Client: The site on this YolD-like protein mixes exposed hydrophobic side chains with several glutamates and a lysine. How can an antibody Fv cover the greasy parts while accommodating the charges?

Target: MENQSWGTPKIEGRGMVKWQPFASLPEQFIGISEMINDLNKVPKPIVSEDMWEQIERGLIHSMQTHEEILISYYRDGLIHDMYINVQHIEPMLKTIYCTDAFGLNTEFKFDELINMY

Starting Fv: VH: QVQLVQSGAEVKKPGASVKVSCKASGYNLTVYLFNWVRQAPGQGLEWMGLISFNSSETNYAQKLQGRVTMTTDTSTSTAYMELRSLRSDDTAVYYCAREDIIQGLAYWGQGTLVTVSS VL: DIQMTQSPSSLSASVGDRVTITCKASQNVKSIDGWYQQKPGKAPKRLIYSASLLASGVPSRFSGSGSGTEFTLTISNLQPEDFATYYCQQDSGSTYTFGQGTKLEIK

Predicted starting complex, target first:
Amino acid sequence: MENQSWGTPKIEGRGMVKWQPFASLPEQFIGISEMINDLNKVPKPIVSEDMWEQIERGLIHSMQTHEEILISYYRDGLIHDMYINVQHIEPMLKTIYCTDAFGLNTEFKFDELINMY
Amino acid sequence: QVQLVQSGAEVKKPGASVKVSCKASGYNLTVYLFNWVRQAPGQGLEWMGLISFNSSETNYAQKLQGRVTMTTDTSTSTAYMELRSLRSDDTAVYYCAREDIIQGLAYWGQGTLVTVSS
Amino acid sequence: DIQMTQSPSSLSASVGDRVTITCKASQNVKSIDGWYQQKPGKAPKRLIYSASLLASGVPSRFSGSGSGTEFTLTISNLQPEDFATYYCQQDSGSTYTFGQGTKLEIK
């Protein structure tokens, strides 16, 4: 039974229109989230030369051994922690290519890194 | 400890080429950029270019494009800079410097004097 | 290429003085790398990286600041060993550039 003959075109967006009455809710949540983030922002931490050496050694070690490492990074005024596996260090782009704990690709600029455990 | 040891001074005639070496001691050179910087007598520092030790990708100063070639030899941990069609104003001390991940040009070679005279 | 204009080109000062050296970039730089000291017959020595961070072994009387297009090196309480030539350098573009240098002489 080839159902192409029943002639009713697919009604695009009709079901989705009922479930998305307006975009205002996402915009409100985005605005609230941005306000909360602004309240929590901190200045970029100062990273000692010893910590930079430790970060450099840890990144190279992770790349060579495929071991997961825990890093802290500073982005958009906030400090974050993440487990990563370093796949490649590209000095021409000042970028570290990694996978996260779920195996998804992520990347960091050299100057975003502030700590390593 | 990281050390950069450069080849010795050279005297060249106009039109010749020179190849300066920079041997790095230490471990794991594959993630670093090696910069070449020269300084004519009584003048300031002039950046010549850089090479990625890992990929051999290069960026050259526009003024030197076409006359300079930078290479690496991973088996000997050595970076090279070759400058062709030498002129008297190429007389300078030539430095190599390792660019660390965040810390800039942290390690410098001792310099190599290249004198170009007729 | 991003040009770095360094001023002054030379400067005379006495031991104990405070001096300021300025670099201006021809366009905004995302990560100014820093400042280098050079004494006659020697390779340059890194003083400041990442605009304001002191390299290991550099006395705290050295400080760097600035962002965007204007960067300064300040030396407080000048010592006899501080009389040298100073260079700023940028590494934001695909090509790097040094300032033309500032010679700091004893008065």
């Amino acid at each position: 039974m080839e159902n192409q003959s029943w002639g009713t075109p697919k009604i695009e967006g009709r079901g989705m229109v009922k479930w998305q009455p307006f975009a205002s809710l996402p915009e409100q949540f985005i605005g609230i989230s941005e306000m909360i983030n602004d309240l929590n922002k901190v200045p970029k931490p100062i990273v000692s030369e010893d910590m930079w050496e430790q970060i450099e050694r840890g990144l190279i070690h992770s790349m060579q051994t495929h071991e997961e490492i825990l890093i802290s990074y500073y982005r958009d005024g906030l400090i974050h922690d993440m487990y990563i596996n370093v796949q490649h260090i590209e000095p021409m782009l000042k970028t570290i290519y990694c996978t996260d704990a779920f195996g998804l690709n992520t990347e960091f600029k050299f100057d975003e890194l502030i700590n390593m455990y | 400890q990281v050390q950069l040891v450069q080849s010795g001074a050279e005297v060249k005639k106009p039109g010749a080429s020179v190849k300066v070496s920079c041997k790095a001691s230490g471990y794991n050179l594959t993630v670093y950029l090696f910069n070449w910087v020269r300084q004519a007598p009584g003048q300031g520092l002039e950046w010549m270019g850089l090479i990625s030790f890992n990929s051999s990708e290069t960026n050259y100063a526009q003024k030197l494009q076409g006359r300079v070639t930078m290479t690496t030899d991973t088996s000997t941990s050595t970076a090279y800079m070759e400058l062709r069609s030498l002129r008297s104003d190429d007389t300078a001390v030539y430095y190599c410097a390792r660019e660390d991940i965040i810390q800039g040009l942290a390690y410098w070679g001792q310099g190599t004097l290249v004198t170009v005279s007729s | 290429d991003i040009q770095m204009t360094q001023s002054p080109s030379s400067l005379s000062a006495s031991v104990g003085d405070r001096v300021t050296i300025t670099c201006k970039a021809s366009q905004n730089v995302k990560s100014i790398d820093g400042w280098y000291q050079q004494k006659p017959g020697k390779a340059p020595k890194r003083l400041i990286y990442s605009a304001s961070l002191l390299a290991s072994g550099v006395p705290s009387r050295f400080s760097g600041s600035g962002s965007g297009t204007e960067f300064t090196l300040t030396i407080s309480n000048l010592q006899p060993e501080d009389f040298a030539t100073y260079y700023c350098q940028q590494d934001s573009g695909s090509t790097y550039t040094f300032g033309q240098g500032t010679k700091l002489e004893i008065k």

Consultant: Every structure and outcome here is a prediction, with no measurement behind it. H: and L: mark the binder's heavy and light chains, and target residues have no prefix. Numbering runs sequentially along each chain.

Client: What is the expected outcome of the first trial, H:I101→L/H:Q103→I?

Consultant: Probably improved binding, so this becomes the template, our running best. In CDR-H3, H:L101 keeps contact with E56 and F110 and adds I89, while H:I103 stays against W52 and adds E49. Broader nonpolar packing may explain the gain, though neither change is isolated.

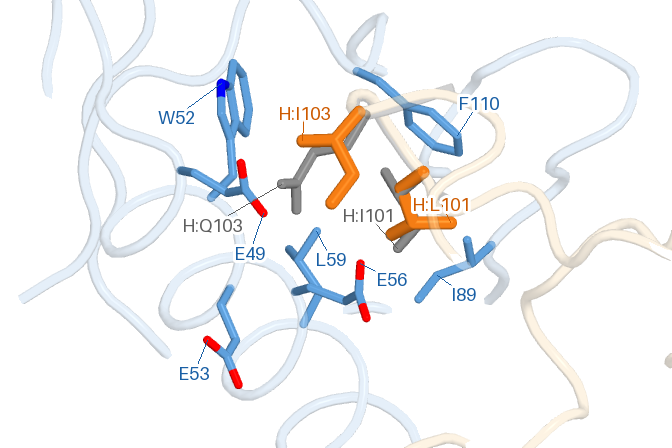
H:I101→L/H:Q103→I, with old side chains gray, new ones orange, and target residues including E49, W52, I89 and F110 blue. Each close-up shows one of several predicted models, with close polar atoms joined by dashes; the text follows the consensus of the predictions, so the two can differ.

Client: Is H:S52→H/L:I32→L/L:L53→V enhancing, neutral or detrimental?

Consultant: Predicted to be enhancing, and all three carry forward. H:H52 in CDR-H2 rests on P91, where serine met M92. L:L32 in CDR-L1 gains a steady contact with K94, and L:V53 stays marginal. The new packing plausibly outweighs H:V31 losing I89.

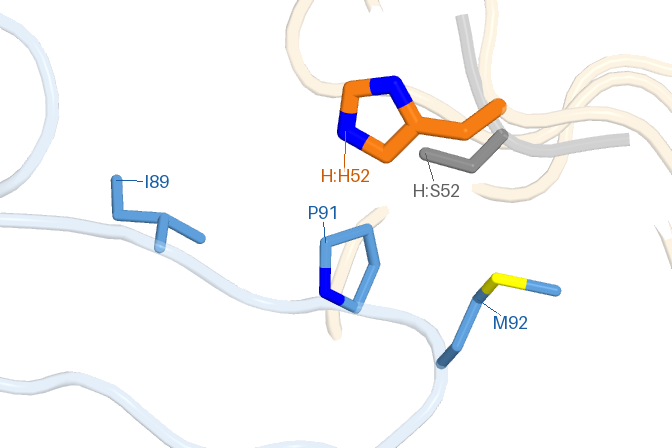
H:S52→H beside I89, P91 and M92.

Client: Will H:I103→Q/L:V53→I/L:S56→P let the binder engage more strongly?

Consultant: No, less strongly by prediction, so the template stays. L:I53 reaches W52, but H:Q103 loses E49. Proline, which has no backbone NH, drops CDR-L2's backbone hydrogen bond to E49. The L:R46 salt bridge and L:Y49 hydrogen bond to that glutamate also go, suggesting that a loosened hold on E49 is the cost.

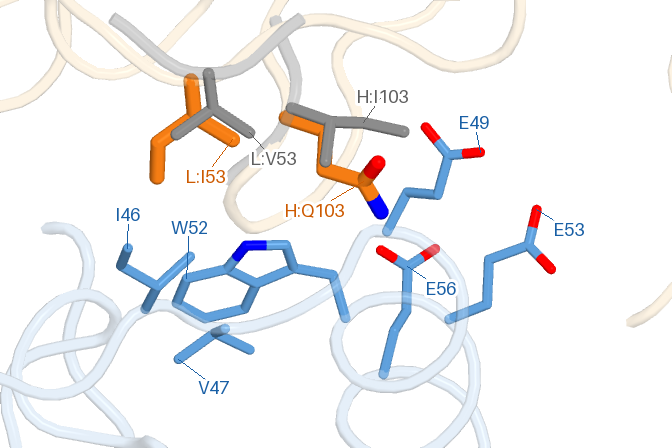
H:I103→Q/L:V53→I near I46, V47, E49 and W52.

Client: What should we expect from H:L33→F/H:T58→A?

Consultant: Probably greatly diminished binding, so neither is kept. H:F33 in CDR-H1 meets P91 and M92 as leucine did, and position H:58 still only grazes M92. Elsewhere, H:L101 loses I89. The ring may be too bulky, but the contacts don't explain so large a drop.

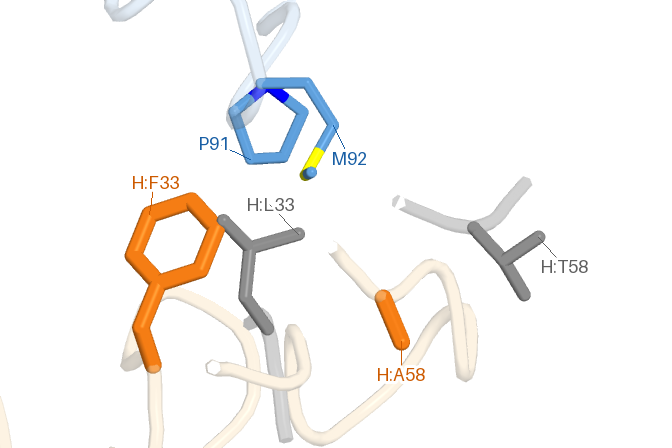
H:L33→F/H:T58→A with P91 and M92.

Client: How would you classify H:E57→Y/L:D91→N?

Consultant: Detrimental to predicted affinity, and the template stands. Tyrosine keeps the M92 contact and removes a negative charge near E90, which looks helpful. However, position L:91 in CDR-L3 loses its backbone hydrogen bond to K94, and L:Y49 loses its bond to the E49 backbone. Those losses may outweigh the charge relief.

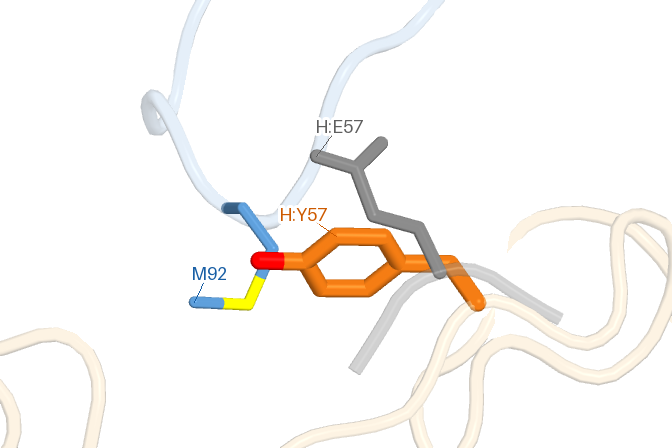
H:E57→Y next to M92.

Client: Will H:D100→Q/H:I102→A/L:D91→N strengthen engagement?

Consultant: Yes, stronger binding is predicted, making this the new template. H:D100 held a negative charge near E56, whereas neutral glutamine lies against it and forms a hydrogen bond. H:A102 keeps W52 and F110 but gives up D111, and L:N91 retains the backbone bond to K94 this time. Elsewhere, H:Y27 meets R57, H:Y107 bonds to E53, and L:Y49 bonds to the V47 backbone. Replacing repulsion with a hydrogen bond is an attractive explanation, but the three changes share the credit.

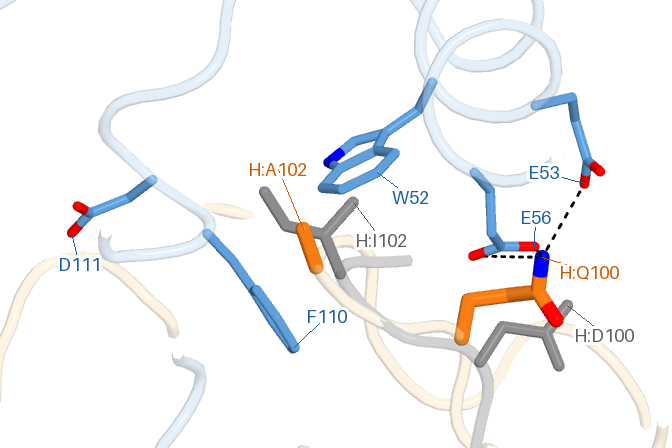
H:D100→Q/H:I102→A among W52, E53, E56, F110 and D111.

Client: What is the likely outcome of H:Y32→F/L:A51→T/L:A55→D?

Consultant: Probably unchanged binding, so the template stays. Without the hydroxyl, H:F32 touches E56 but cannot hydrogen-bond to it. L:T51 makes no steady contact, and L:D55 puts an acid near E49, which loses its bonds to L:R46 and L:S56. In possible compensation, H:Q100 switches its hydrogen bond from E56 to E49, and H:R98 forms a salt bridge with E56.

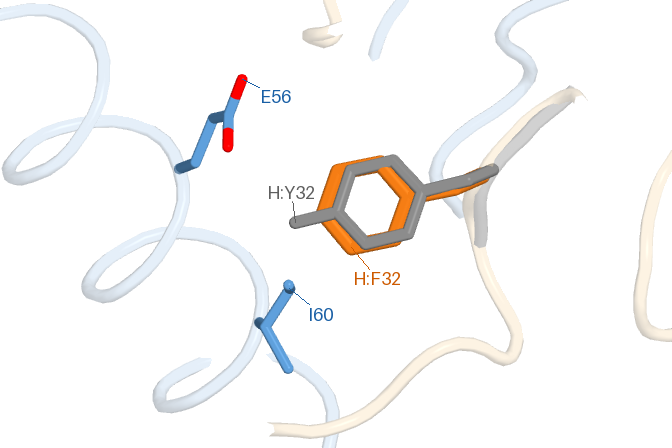
H:Y32→F beside E56 and I60.

Client: Is L:L32→I/L:S56→I/L:N91→L enhancing, neutral or detrimental?

Consultant: Neutral by prediction, and not adopted. L:I56 and L:L91 preserve the backbone hydrogen bonds to E49 and K94 respectively, which may be why these side chains can vary. L:I32 lets go of K94, while H:E99 gains a salt bridge to it.

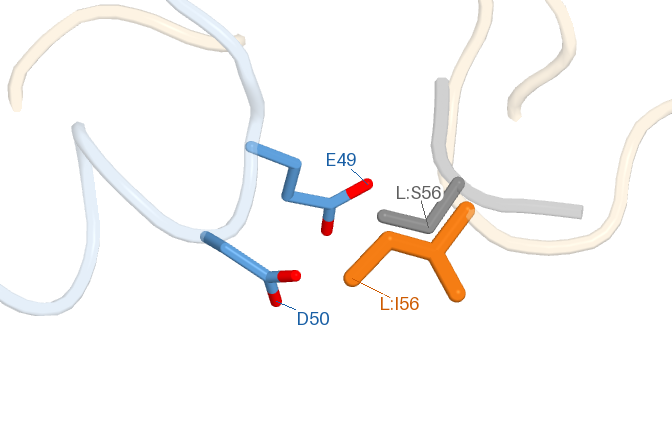
L:S56→I with E49 and D50.

Client: Will H:Y27→F/H:T58→D/H:L101→F tighten binding?

Consultant: No, it is modelled as about equally strong, so we keep the template. H:F101 retains leucine's contacts and adds I60, but H:F27 loses I60 and only brushes R57. H:D58 remains peripheral. The packing gains and losses may cancel.

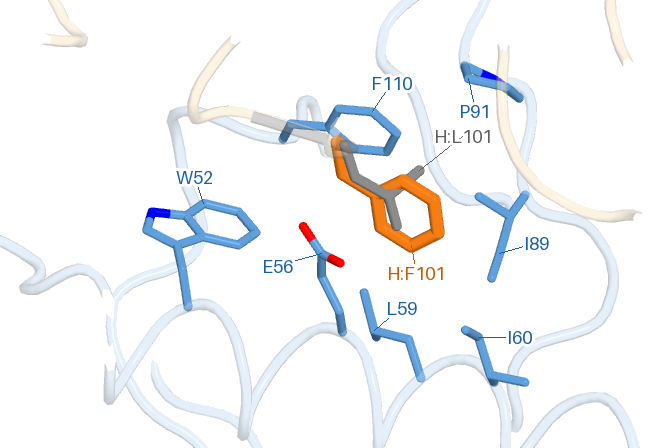
H:L101→F amid target residues including E56, I60, I89 and F110.

Client: What do you expect of H:T58→V/H:N59→M/H:Y107→H?

Consultant: Probably unchanged binding, and nothing carries forward. H:M59 settles against M92, which asparagine only skimmed, while H:V58 stays at the margin. H:H107 loses tyrosine's hydrogen bond to E53, so that bond seems dispensable or offset by the new packing.

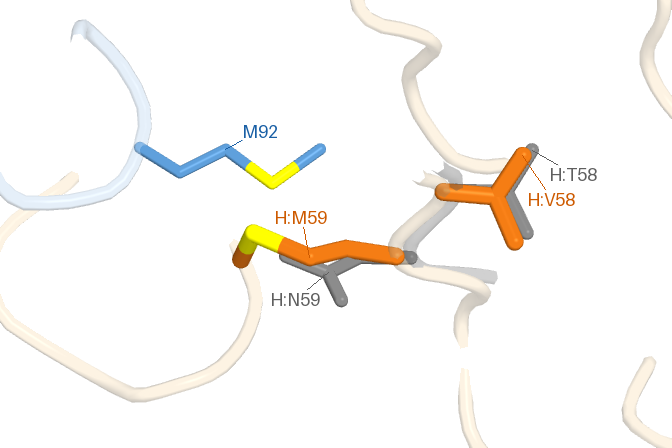
H:T58→V/H:N59→M near M92.

Client: How do you classify H:Y27→F/H:L33→Y/H:L50→I?

Consultant: Strongly detrimental in the prediction, so the template holds. H:Y33 keeps P91 and M92 and adds a hydrogen bond to E90, and H:I50 makes fuller contact with M92. Yet H:F27 leaves the target, H:N28 loses I60, H:H52 loses P91 and H:E57 loses M92. Since H:Y27→F also appears in a neutral trial, suspicion falls on a ring at H:33 displacing its neighbours, though that change is not isolated.

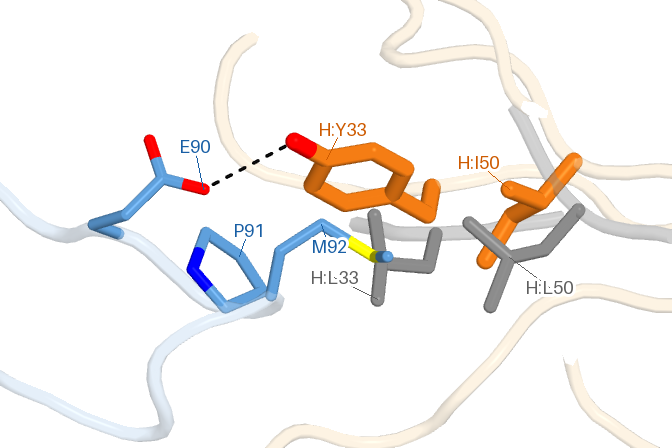
H:L33→Y/H:L50→I with E90, P91 and M92.

Client: Will H:Y32→F/H:F53→M give a stronger hold?

Consultant: No, about the same computed strength, and the template remains. H:F32 again trades the E56 hydrogen bond for packing while staying on I60, so the hydroxyl appears optional. Neither side chain at H:53 steadily touches the target.

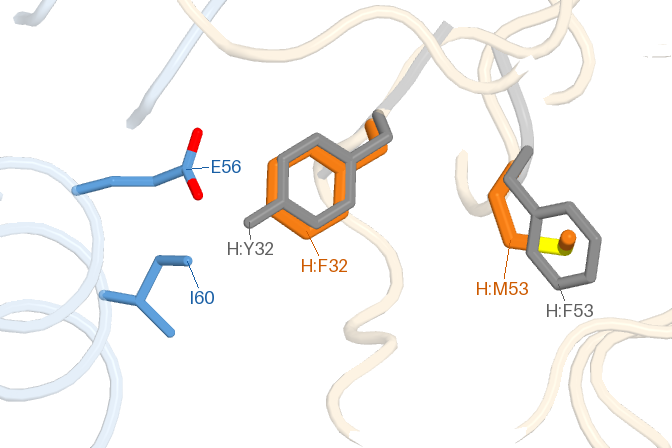
H:Y32→F/H:F53→M with E56 and I60.

Client: What is the expected outcome of L:L32→M/L:N91→Y?

Consultant: Probably unchanged binding, so neither is adopted. Methionine lies against K94 as leucine did, and L:Y91 keeps the backbone bond to it. Preserving both interactions may explain the tolerance.

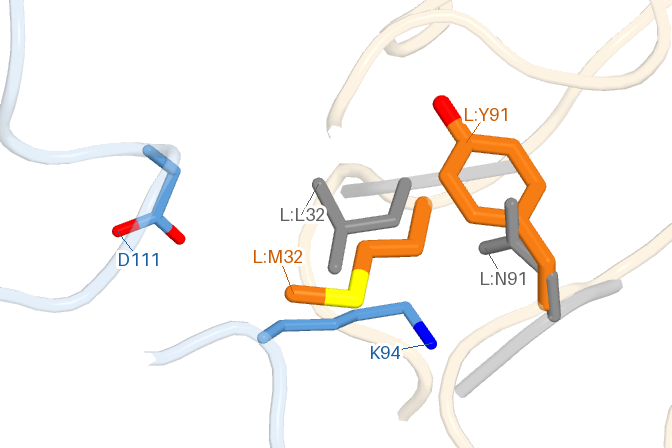
L:L32→M/L:N91→Y near K94 and D111.

Client: Is L:V53→M/L:A55→V/L:S56→G enhancing, neutral or detrimental?

Consultant: Predicted to be detrimental, leaving the template in place. L:M53 keeps the I46 contact and L:V55 now rests on E49. Glycine, however, loses both of serine's hydrogen bonds to E49 and most of its contact. A more flexible loop may hold that glutamate less well.

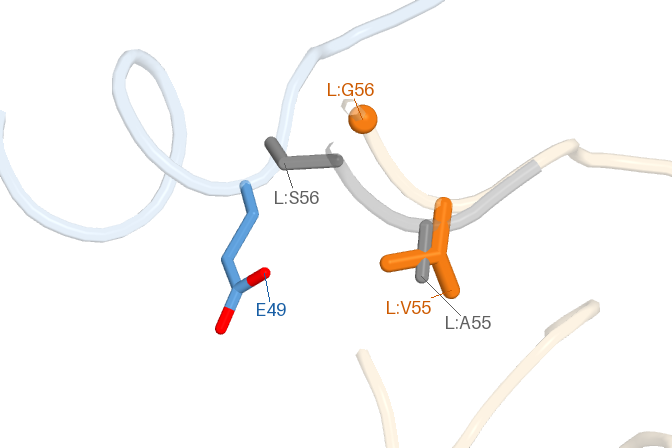
L:A55→V/L:S56→G beside E49, with the old binder laid onto the new pose.

Client: Which design comes out best overall?

Consultant: The template from the sixth trial, carrying H:S52→H/H:D100→Q/H:I101→L/H:I102→A/H:Q103→I and L:I32→L/L:L53→V/L:D91→N. It is predicted to bind far better than the starting Fv, with a confidently modelled interface.

Its sequence: VH: QVQLVQSGAEVKKPGASVKVSCKASGYNLTVYLFNWVRQAPGQGLEWMGLIHFNSSETNYAQKLQGRVTMTTDTSTSTAYMELRSLRSDDTAVYYCAREQLAIGLAYWGQGTLVTVSS VL: DIQMTQSPSSLSASVGDRVTITCKASQNVKSLDGWYQQKPGKAPKRLIYSASVLASGVPSRFSGSGSGTEFTLTISNLQPEDFATYYCQQNSGSTYTFGQGTKLEIK

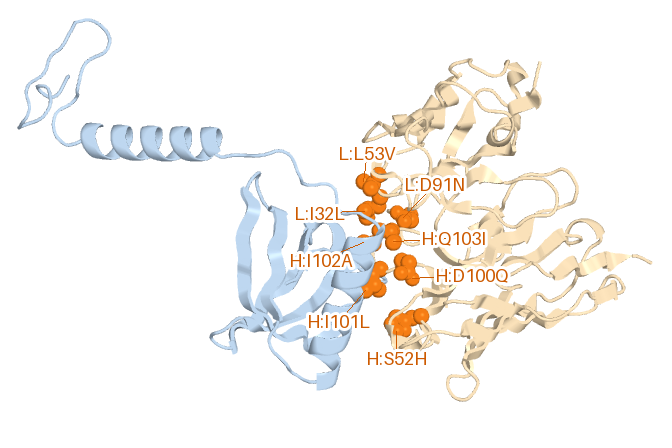
The final complex, with the target pale blue, the binder pale orange, and side chains that differ from the start as orange spheres.

Client: So what does this target want from a binder?

Consultant: The predictions favor a largely nonpolar CDR-H3 tip: leucine or phenylalanine at H:101 against I89 and F110, isoleucine at H:103 against E49 and W52, and as little as alanine at H:102. Beside E56, they favor a neutral hydrogen-bonding side chain at H:100 over an acid. Around P91 and M92, they favor leucine at H:33 and histidine at H:52.

On the light chain, the best model holds E49 with L:R46, L:Y49 and L:S56. It meets K94 with leucine at L:32 and a backbone bond from L:91, where several side chains fit.

The predictions argue against aromatic rings at H:33 and against proline or glycine at L:56. Because every trial combines changes, each of these preferences remains an inference.